Designing a minibinder against the response regulator PhoP

The surface that the binder covers is a patch of loops and short helices, with aromatic and aliphatic side chains lying among polar and acidic ones. It belongs to PhoP of Mucilaginibacter xinganensis, an OmpR-family response regulator, and the binder is a helical protein of 94 residues. Every structure and outcome described here comes from a computer model, and none has been tested in the laboratory.

Target sequence: MPAQPVMLINNGIISMKNIIVISTDSNLAETLTGALPYNFTCAEAFEHPDQLFAQLNRLNPDLVIIDFMLDDLNGGGTVHQIKSDSRWRSLPVIILSEFSAEQMSNKFGSDAMIKKPFNFTELDTLIKQLL

Starting binder: DEESEEERERRKREFIYYDSSFIIVILKDQLDKVDPELKKEIEKLAEELEEFVEKIKEGEESVDELKKEMKELWKKFKEIAKKIEEEEARRKRR

Predicted structure:
């Protein structure tokens, strides 16, 4: 195993993990960037998978965080879009949900779920497990 | 690699199917956690969604018709979700 700890920022800023956040809370990515040692970027959900895939190609994230309650659709469909595509099915996905349903991730293929409201330590634990 | 029109239609139907199916999972998980009156509302919406999912599987309706119906069902779900949250808040005050 390489002798490069995940937490170390050597001389390269590019070692920082990129995480996209699909949420109706437009401030969430900024809030998380201020609290956790990752690069969080706002992203969008789309009914048509081509737009989602174009976004993923452009952003090339290491992990996706998806809010279940989006304005006109829910995050479950977006998880399905990601996990049914051979390019993206290995991309870790965390669902943020107002509802506690531990079996929900198994049903729809997300890698983890976290109930809102959540603390940053809880989220970071999940991110570290999946990265 | 460019998708055919047929493949594009299939993926749109799959999105609607999974979007709707996730709501059913949430609704059924709530049935034993809410008061009887709200339970009845949840059961009614879950039945509507199950019928809608069967309609998607049958493939007889256009994607545009399915999207319109999905948006109406999503509005109903958001209304119920608000009631669930209000019920939880009342229970916390006891």
């Amino acid at each position: 195993m390489p002798a490069q700890p995940v937490m170390l920022i050597n001389n390269g800023i590019i070692s920082m993990k990129n995480i996209i956040v699909i949420s109706t809370d437009s401030n969430l990515a900024e809030t998380l960037t201020g609290a956790l040692p990752y690069n969080f970027t706002c992203a969008e959900a789309f009914e048509h998978p081509d737009q989602l895939f174009a976004q993923l190609n452009r952003l090339n994230p290491d992990l996706v965080i998806i809010d279940f309650m989006l304005d006109d659709l829910n995050g479950g469909g977006t998880v399905h879009q990601i996990k049914s595509d051979s390019r993206w099915r290995s991309l870790p996905v965390i669902i943020l949900s107002e509802f506690s349903a531990e079996q929900m991730s198994n049903k729809f293929g997300s890698d983890a779920m976290i109930k809102k409201p959540f603390n940053f330590t809880e989220l970071d634990t999940l991110i570290k497990q999946l990265l | 690699d460019e998708e055919s029109e047929e493949e594009r239609e299939r993926r749109k139907r799959e999105f609607i199917y999974y979007d709707s199916s996730f709501i059913i999972v949430i609704l059924k998980d709530q049935l034993d956690k809410v008061d009887p009156e709200l339970k009845k509302e949840i059961e009614k919406l879950a039945e509507e969604l199950e019928e809608f999912v069967e309609k998607i599987k049958e493939g007889e309706e256009s994607v545009d018709e399915l999207k319109k119906e999905m948006k109406e069902l999503w509005k109903k779900f958001k209304e119920i979700a608000k009631k669930i949250e209000e019920e939880e808040a009342r229970r916390k005050r006891r």

At the start, the binder's first helix runs from target P49, past N74 and H80, to M104 and F108. Its third helix lies against target F68, M69, the D71 to N74 loop and F99. Each round makes changes to the current lead, initially this design, and is judged against it.

Round 1. R11L/I23L ranks about level with the starting design and is not kept. Both changes are in the first helix. Leucine at 11 rests on target P49 as the arginine did, suggesting that a hydrocarbon surface suffices there. At 23, an isoleucine that only grazed target N74 becomes a leucine lying against F68, to no net benefit.

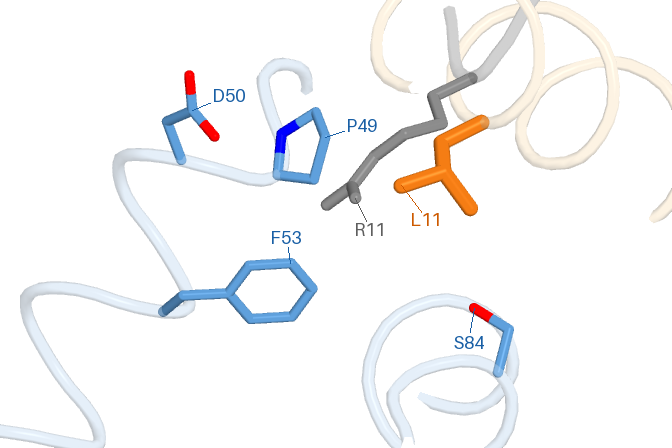
R11L beside target P49, D50, F53 and S84, with the old side chain in gray, the new one in orange and target residues in blue. Throughout, dashed lines are the polar contacts of just the one model drawn; only those that persist from model to model count as bonds in the text.

Round 2. R8W/S21T makes no appreciable difference to predicted binding. Early in the first helix, binder R8 gives up its salt bridge with target D50, and the tryptophan lies on H48 and P49 instead. Threonine at 21 lacks the serine's contact with target F108. Gains and losses may cancel, and the lead is unchanged.

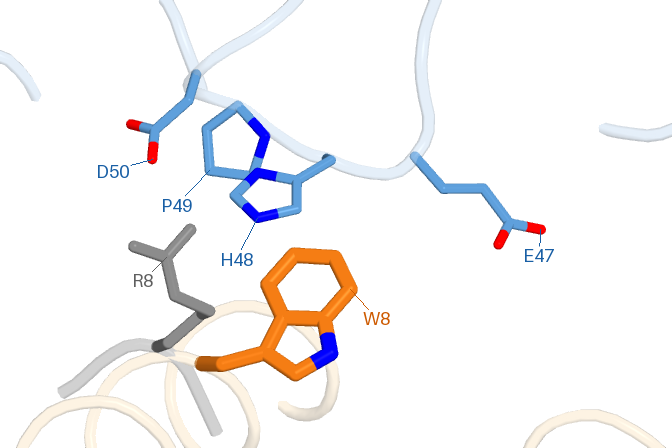
R8W with target E47, H48, P49 and D50.

Round 3. E14R is far less likely to bind, by the model, and is discarded. The original glutamate, in the first helix, only brushes target H80, yet with arginine the model finds no reliable placement for the binder. Charge reversal near the histidine may be unfavorable, but so faint a contact does not explain so large a fall.

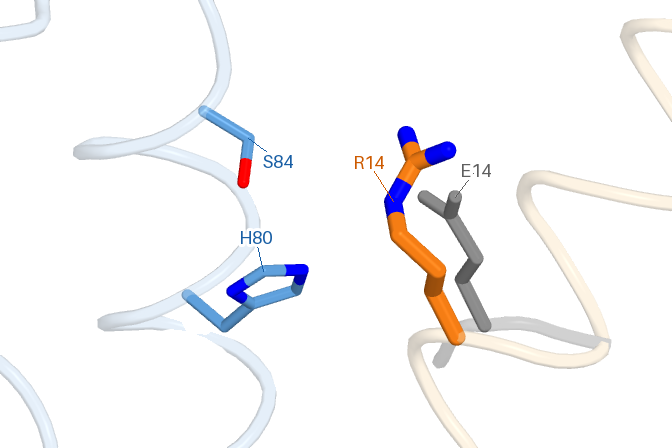
E14R near target H80 and S84.

Round 4. R8T/F22L leaves the ranking essentially where it was and is set aside. Threonine at 8 loses the salt bridge to target D50 and finds no other partner. Midway along the first helix, binder F22 lay against target F68, G76, M104 and F108; leucine keeps G76 and F108 and adds K107. Binder Y18 meanwhile gains a hydrogen bond to the target K107 backbone, which may offset the losses.

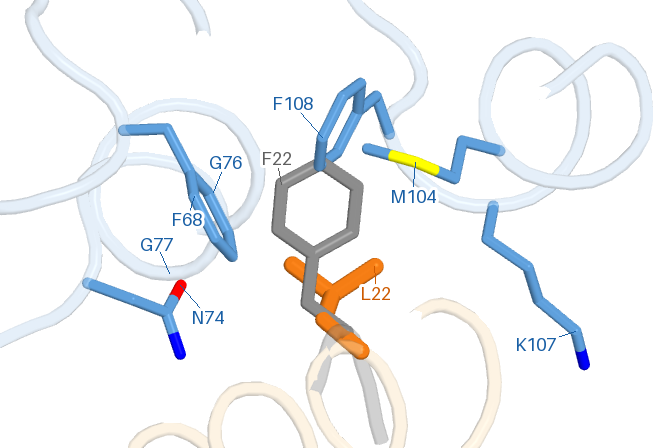
F22L among target F68, G76, M104, K107 and F108.

Round 5. With E14Y/F22N, the score again shows no real change, and the lead stands. Tyrosine at 14 makes no lasting contact. Asparagine at 22 trades most of the phenylalanine's packing for hydrogen bonds to target S105 and N106, retaining F108, and the binder shifts on the surface. Apparently neither the acid at 14 nor the ring at 22 is indispensable.

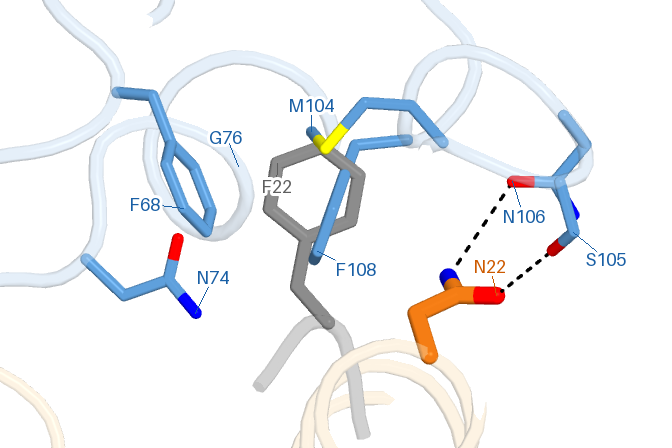
F22N with target F68, M104, S105, N106 and F108.

Round 6. D19Y/I26F is predicted to impair binding and is dropped. In the first helix, binder D19 hydrogen-bonds to both the side chain and backbone of target N74. Tyrosine leans on N74 but preserves only the bond made by its own backbone. Phenylalanine at 26 keeps the isoleucine's contacts with target F99 and M104 but loses F68. Either ring may be too bulky for its site.

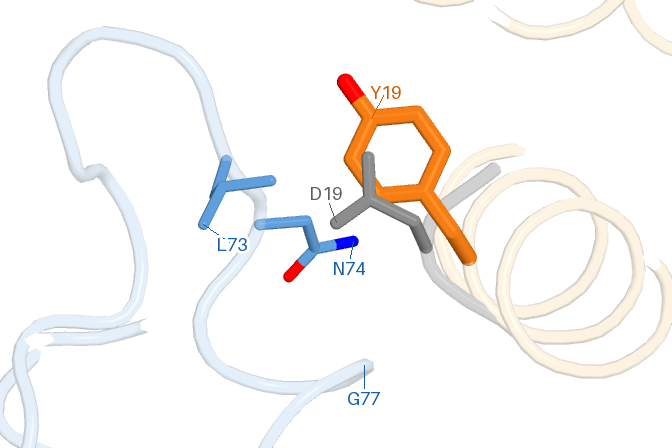
D19Y next to target L73, N74 and G77.

Round 7. Y18V/S21Q is neither superior nor inferior by the score, and is not adopted. Valine at 18 still meets target H80, so that contact does not seem to need an aromatic ring. One turn along the first helix, glutamine at 21 loses the serine's contact with target F108.

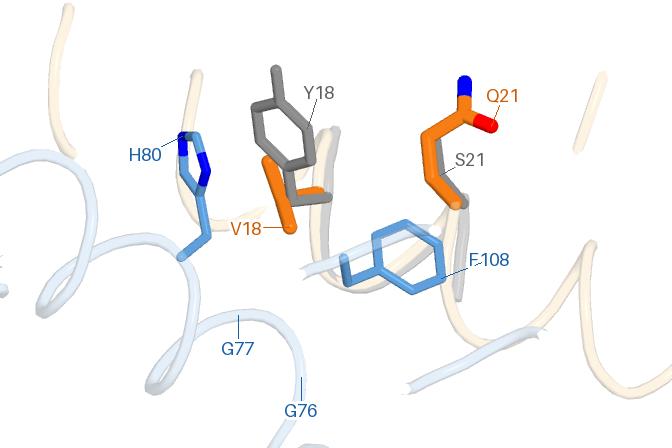
Y18V/S21Q facing target G76, G77, H80 and F108.

Round 8. K12G/D29S is predicted to bind about as well as the current lead, which remains the starting design. Glycine removes the contact of binder K12 with target H48, and serine loses the glancing approach of binder D29 to target S100. These first-helix side chains appear to contribute little.

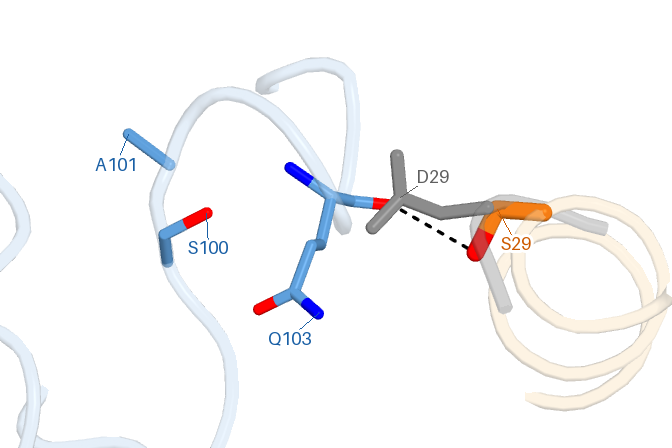
D29S near target S100, A101 and Q103.

Round 9. E85L ranks higher and becomes the current lead. The glutamate, late in the third helix, scarcely reached target E98. Leucine packs against both E98 and F99, and binder A81 now also meets target M69. The likely explanation is that an acid beside another acid has given way to a nonpolar side chain that can cover an aromatic ring.

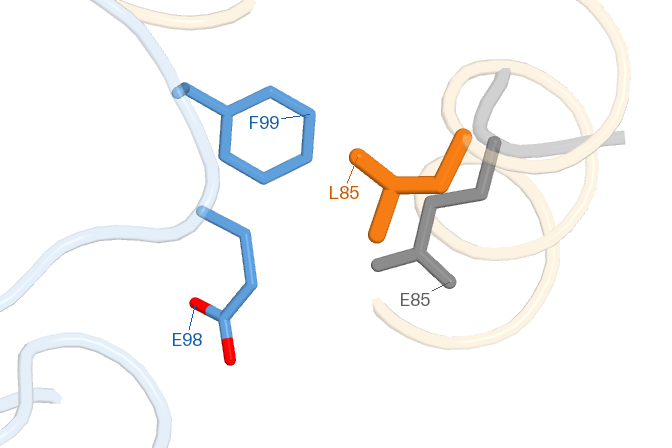
E85L against target E98 and F99.

Round 10. K33Q/F77Y is inferior by the score and is not carried forward. Binder K33, in a loop, was only just in reach of target S100, and glutamine makes no stable contact. Tyrosine at 77, in the third helix, sits on target F68 and M69 as phenylalanine did, but binder A81 loses M69. A hydroxyl may suit this nonpolar site poorly, although the pair does not isolate it.

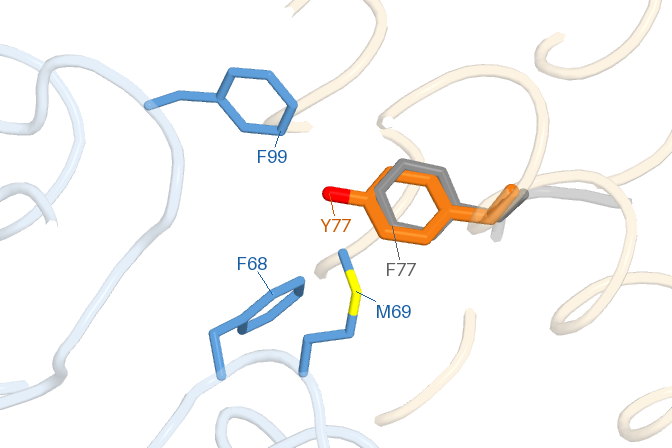
F77Y with target F68, M69 and F99.

Round 11. F22G/D29Q is predicted to bind more tightly, and both changes join E85L in the lead. In the preceding lead, binder F22 packed on target G76 and F108; glycine merely skims K107 and F108. Glutamine at 29 turns faint contacts with target S100 and M104 into a hydrogen bond to S105, and binder E88 gains one to target Q103. Removing the ring may let the helix settle differently, or the new bonds may be responsible. The gain comes despite binder I26 and Q30 losing their packing on target F99.

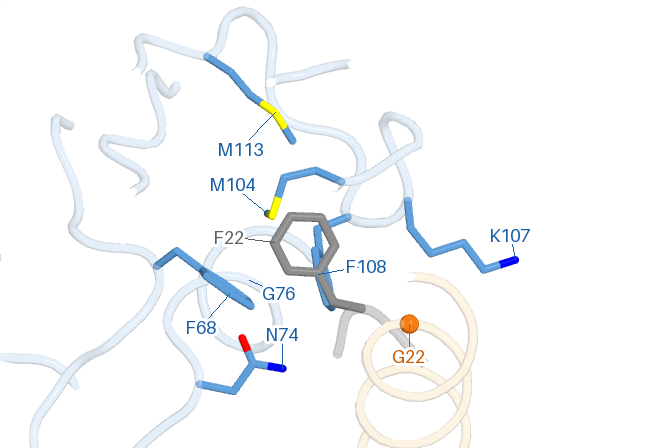
F22G amid target F68, G76, M104, K107 and F108.

Round 12. Q30M/L85S ranks far lower, so the lead stays. Methionine at 30, near the end of the first helix, packs on target F99 and Q103, where glutamine hardly touched Q103. Serine at 85, however, abandons target E98 and F99, and the bond from binder E88 to target Q103 disappears. Given round 9, losing the leucine is the likelier cause, though the methionine cannot be cleared.

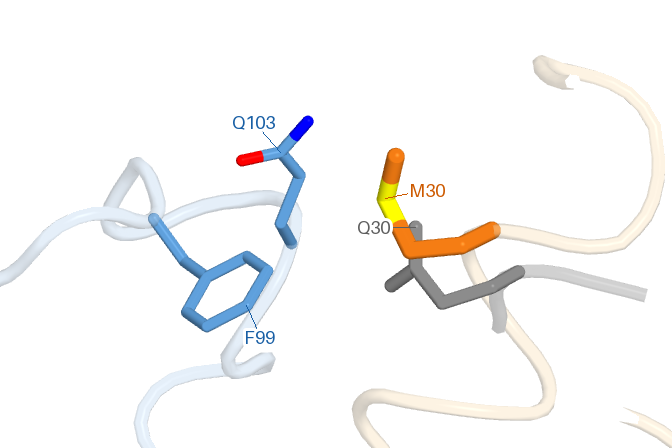
Q30M beside target F99 and Q103.

Round 13. Y18V/I26V is more likely to bind, by the model, and both changes are carried forward. Valine at 18 keeps target H80 and F108 while giving up the tyrosine's hydrogen bond to the K107 backbone. Valine at 26 keeps target F68 and exchanges M104 and F108 for F99. Binder Q30 and I84 also close on F99, and binder E88 swaps its bond to target Q103 for a salt bridge with K115. Smaller side chains plausibly let both helices gather around F99. Y18V was part of a neutral pair in round 7, but the different background prevents crediting I26V alone.

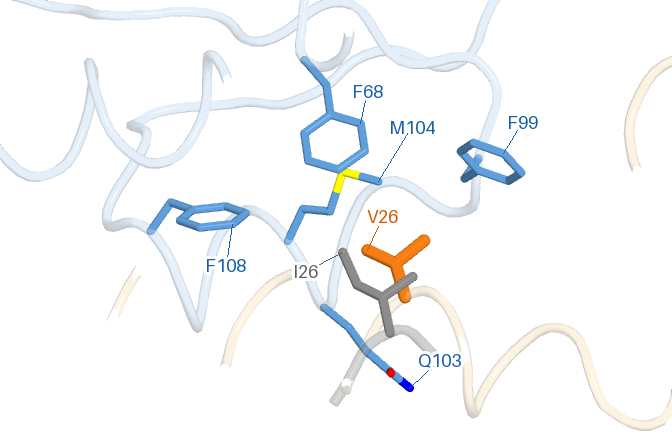
I26V with target F68, F99, M104 and F108.

Round 14. The model predicts weaker binding for D19Q/S21Q, which is not retained. In the current lead, binder D19 hydrogen-bonds to the target G77 backbone and binder S21 to target K107. The longer glutamines lose both bonds, although Q19 gains one to the target N74 backbone. Binder F15 also slides from target P49 and H80 toward E47 and L73. Short polar side chains seem to fit this stretch better.

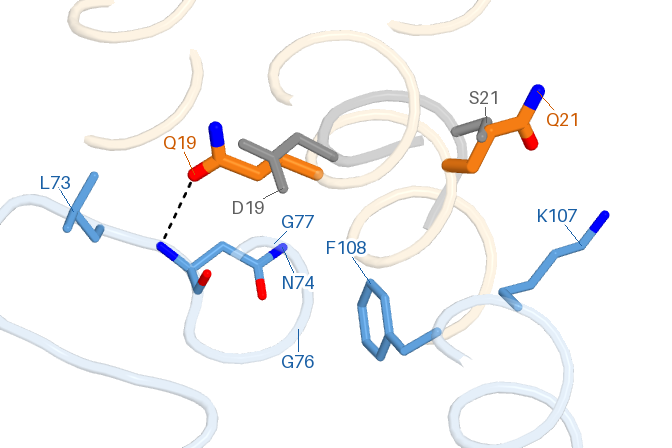
D19Q/S21Q facing target N74, G77, K107 and F108.

Round 15. V53R/K78V ranks alongside the current lead without displacing it. Position 53, in the second helix, has no persistent contact with the target as either residue. In the third helix, valine at 78 keeps the lysine's packing on target M69 but not its hydrogen bond to the D71 backbone, which thus appears dispensable.

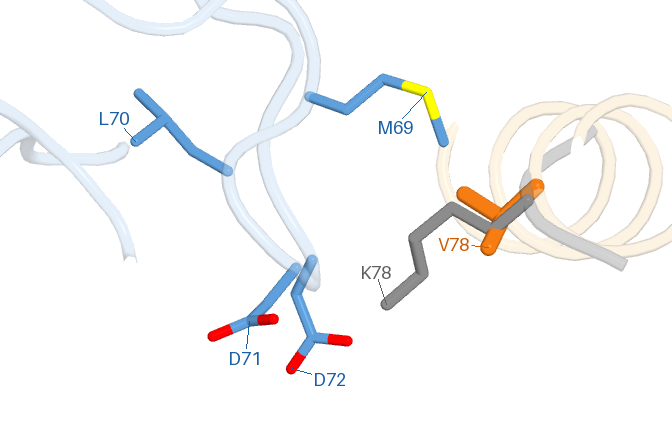
K78V next to target M69, L70, D71 and D72.

Round 16. D19E/F77S is predicted to impair binding and is rejected. Glutamate at 19 keeps the charge but, like glutamine before it, trades the bond to the target G77 backbone for contacts with N74. Serine at 77 leaves target F68 and M69 without the phenylalanine's cover. Both losses could matter, and this pair cannot separate them.

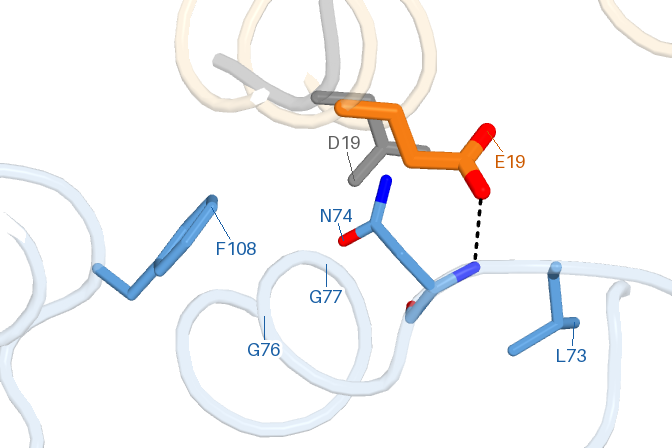
D19E near target L73, N74, G76 and G77.

The best design overall is the lead from round 13, carrying Y18V/F22G/I26V/D29Q/E85L. It ranks far higher than the starting design, and the model is confident of its interface.

Final binder: DEESEEERERRKREFIYVDSSGIIVVLKQQLDKVDPELKKEIEKLAEELEEFVEKIKEGEESVDELKKEMKELWKKFKEIAKKILEEEARRKRR

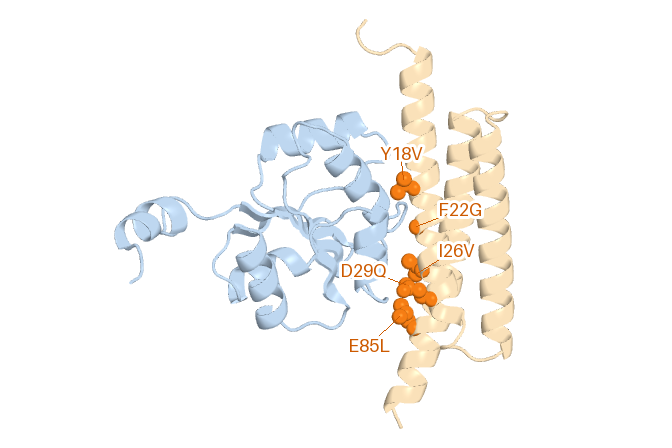
The final complex, with the target in pale blue, the binder in pale orange and side chains that differ from the start as orange spheres.

The predictions favor a binder that covers the nonpolar patch of target F68, M69 and F99. Leucine at binder position 85 has the clearest support, having improved the ranking on its own. Binder V26, Q30, A81 and I84 complete the packing around target F99, and F77 covers F68 and M69. Binder W74 and F15, never varied, lie against the target's M69 to N74 loop and against P49, H80 and Q81, respectively.

Along the first helix, the model favors small side chains: valine at 18 and 26 and glycine at 22, each introduced as part of a pair. It also favors short polar ones, aspartate at 19 toward the target N74 and G77 region and serine at 21 toward K107. At the edges, binder K71 and E88 supply complementary charges to target E47 and K115.

The predictions argue against arginine at binder position 14 and against giving up the leucine at 85. With less certainty, since the changes came in pairs, they also disfavor longer side chains at 19, an aromatic ring at 26, and tyrosine or serine at 77.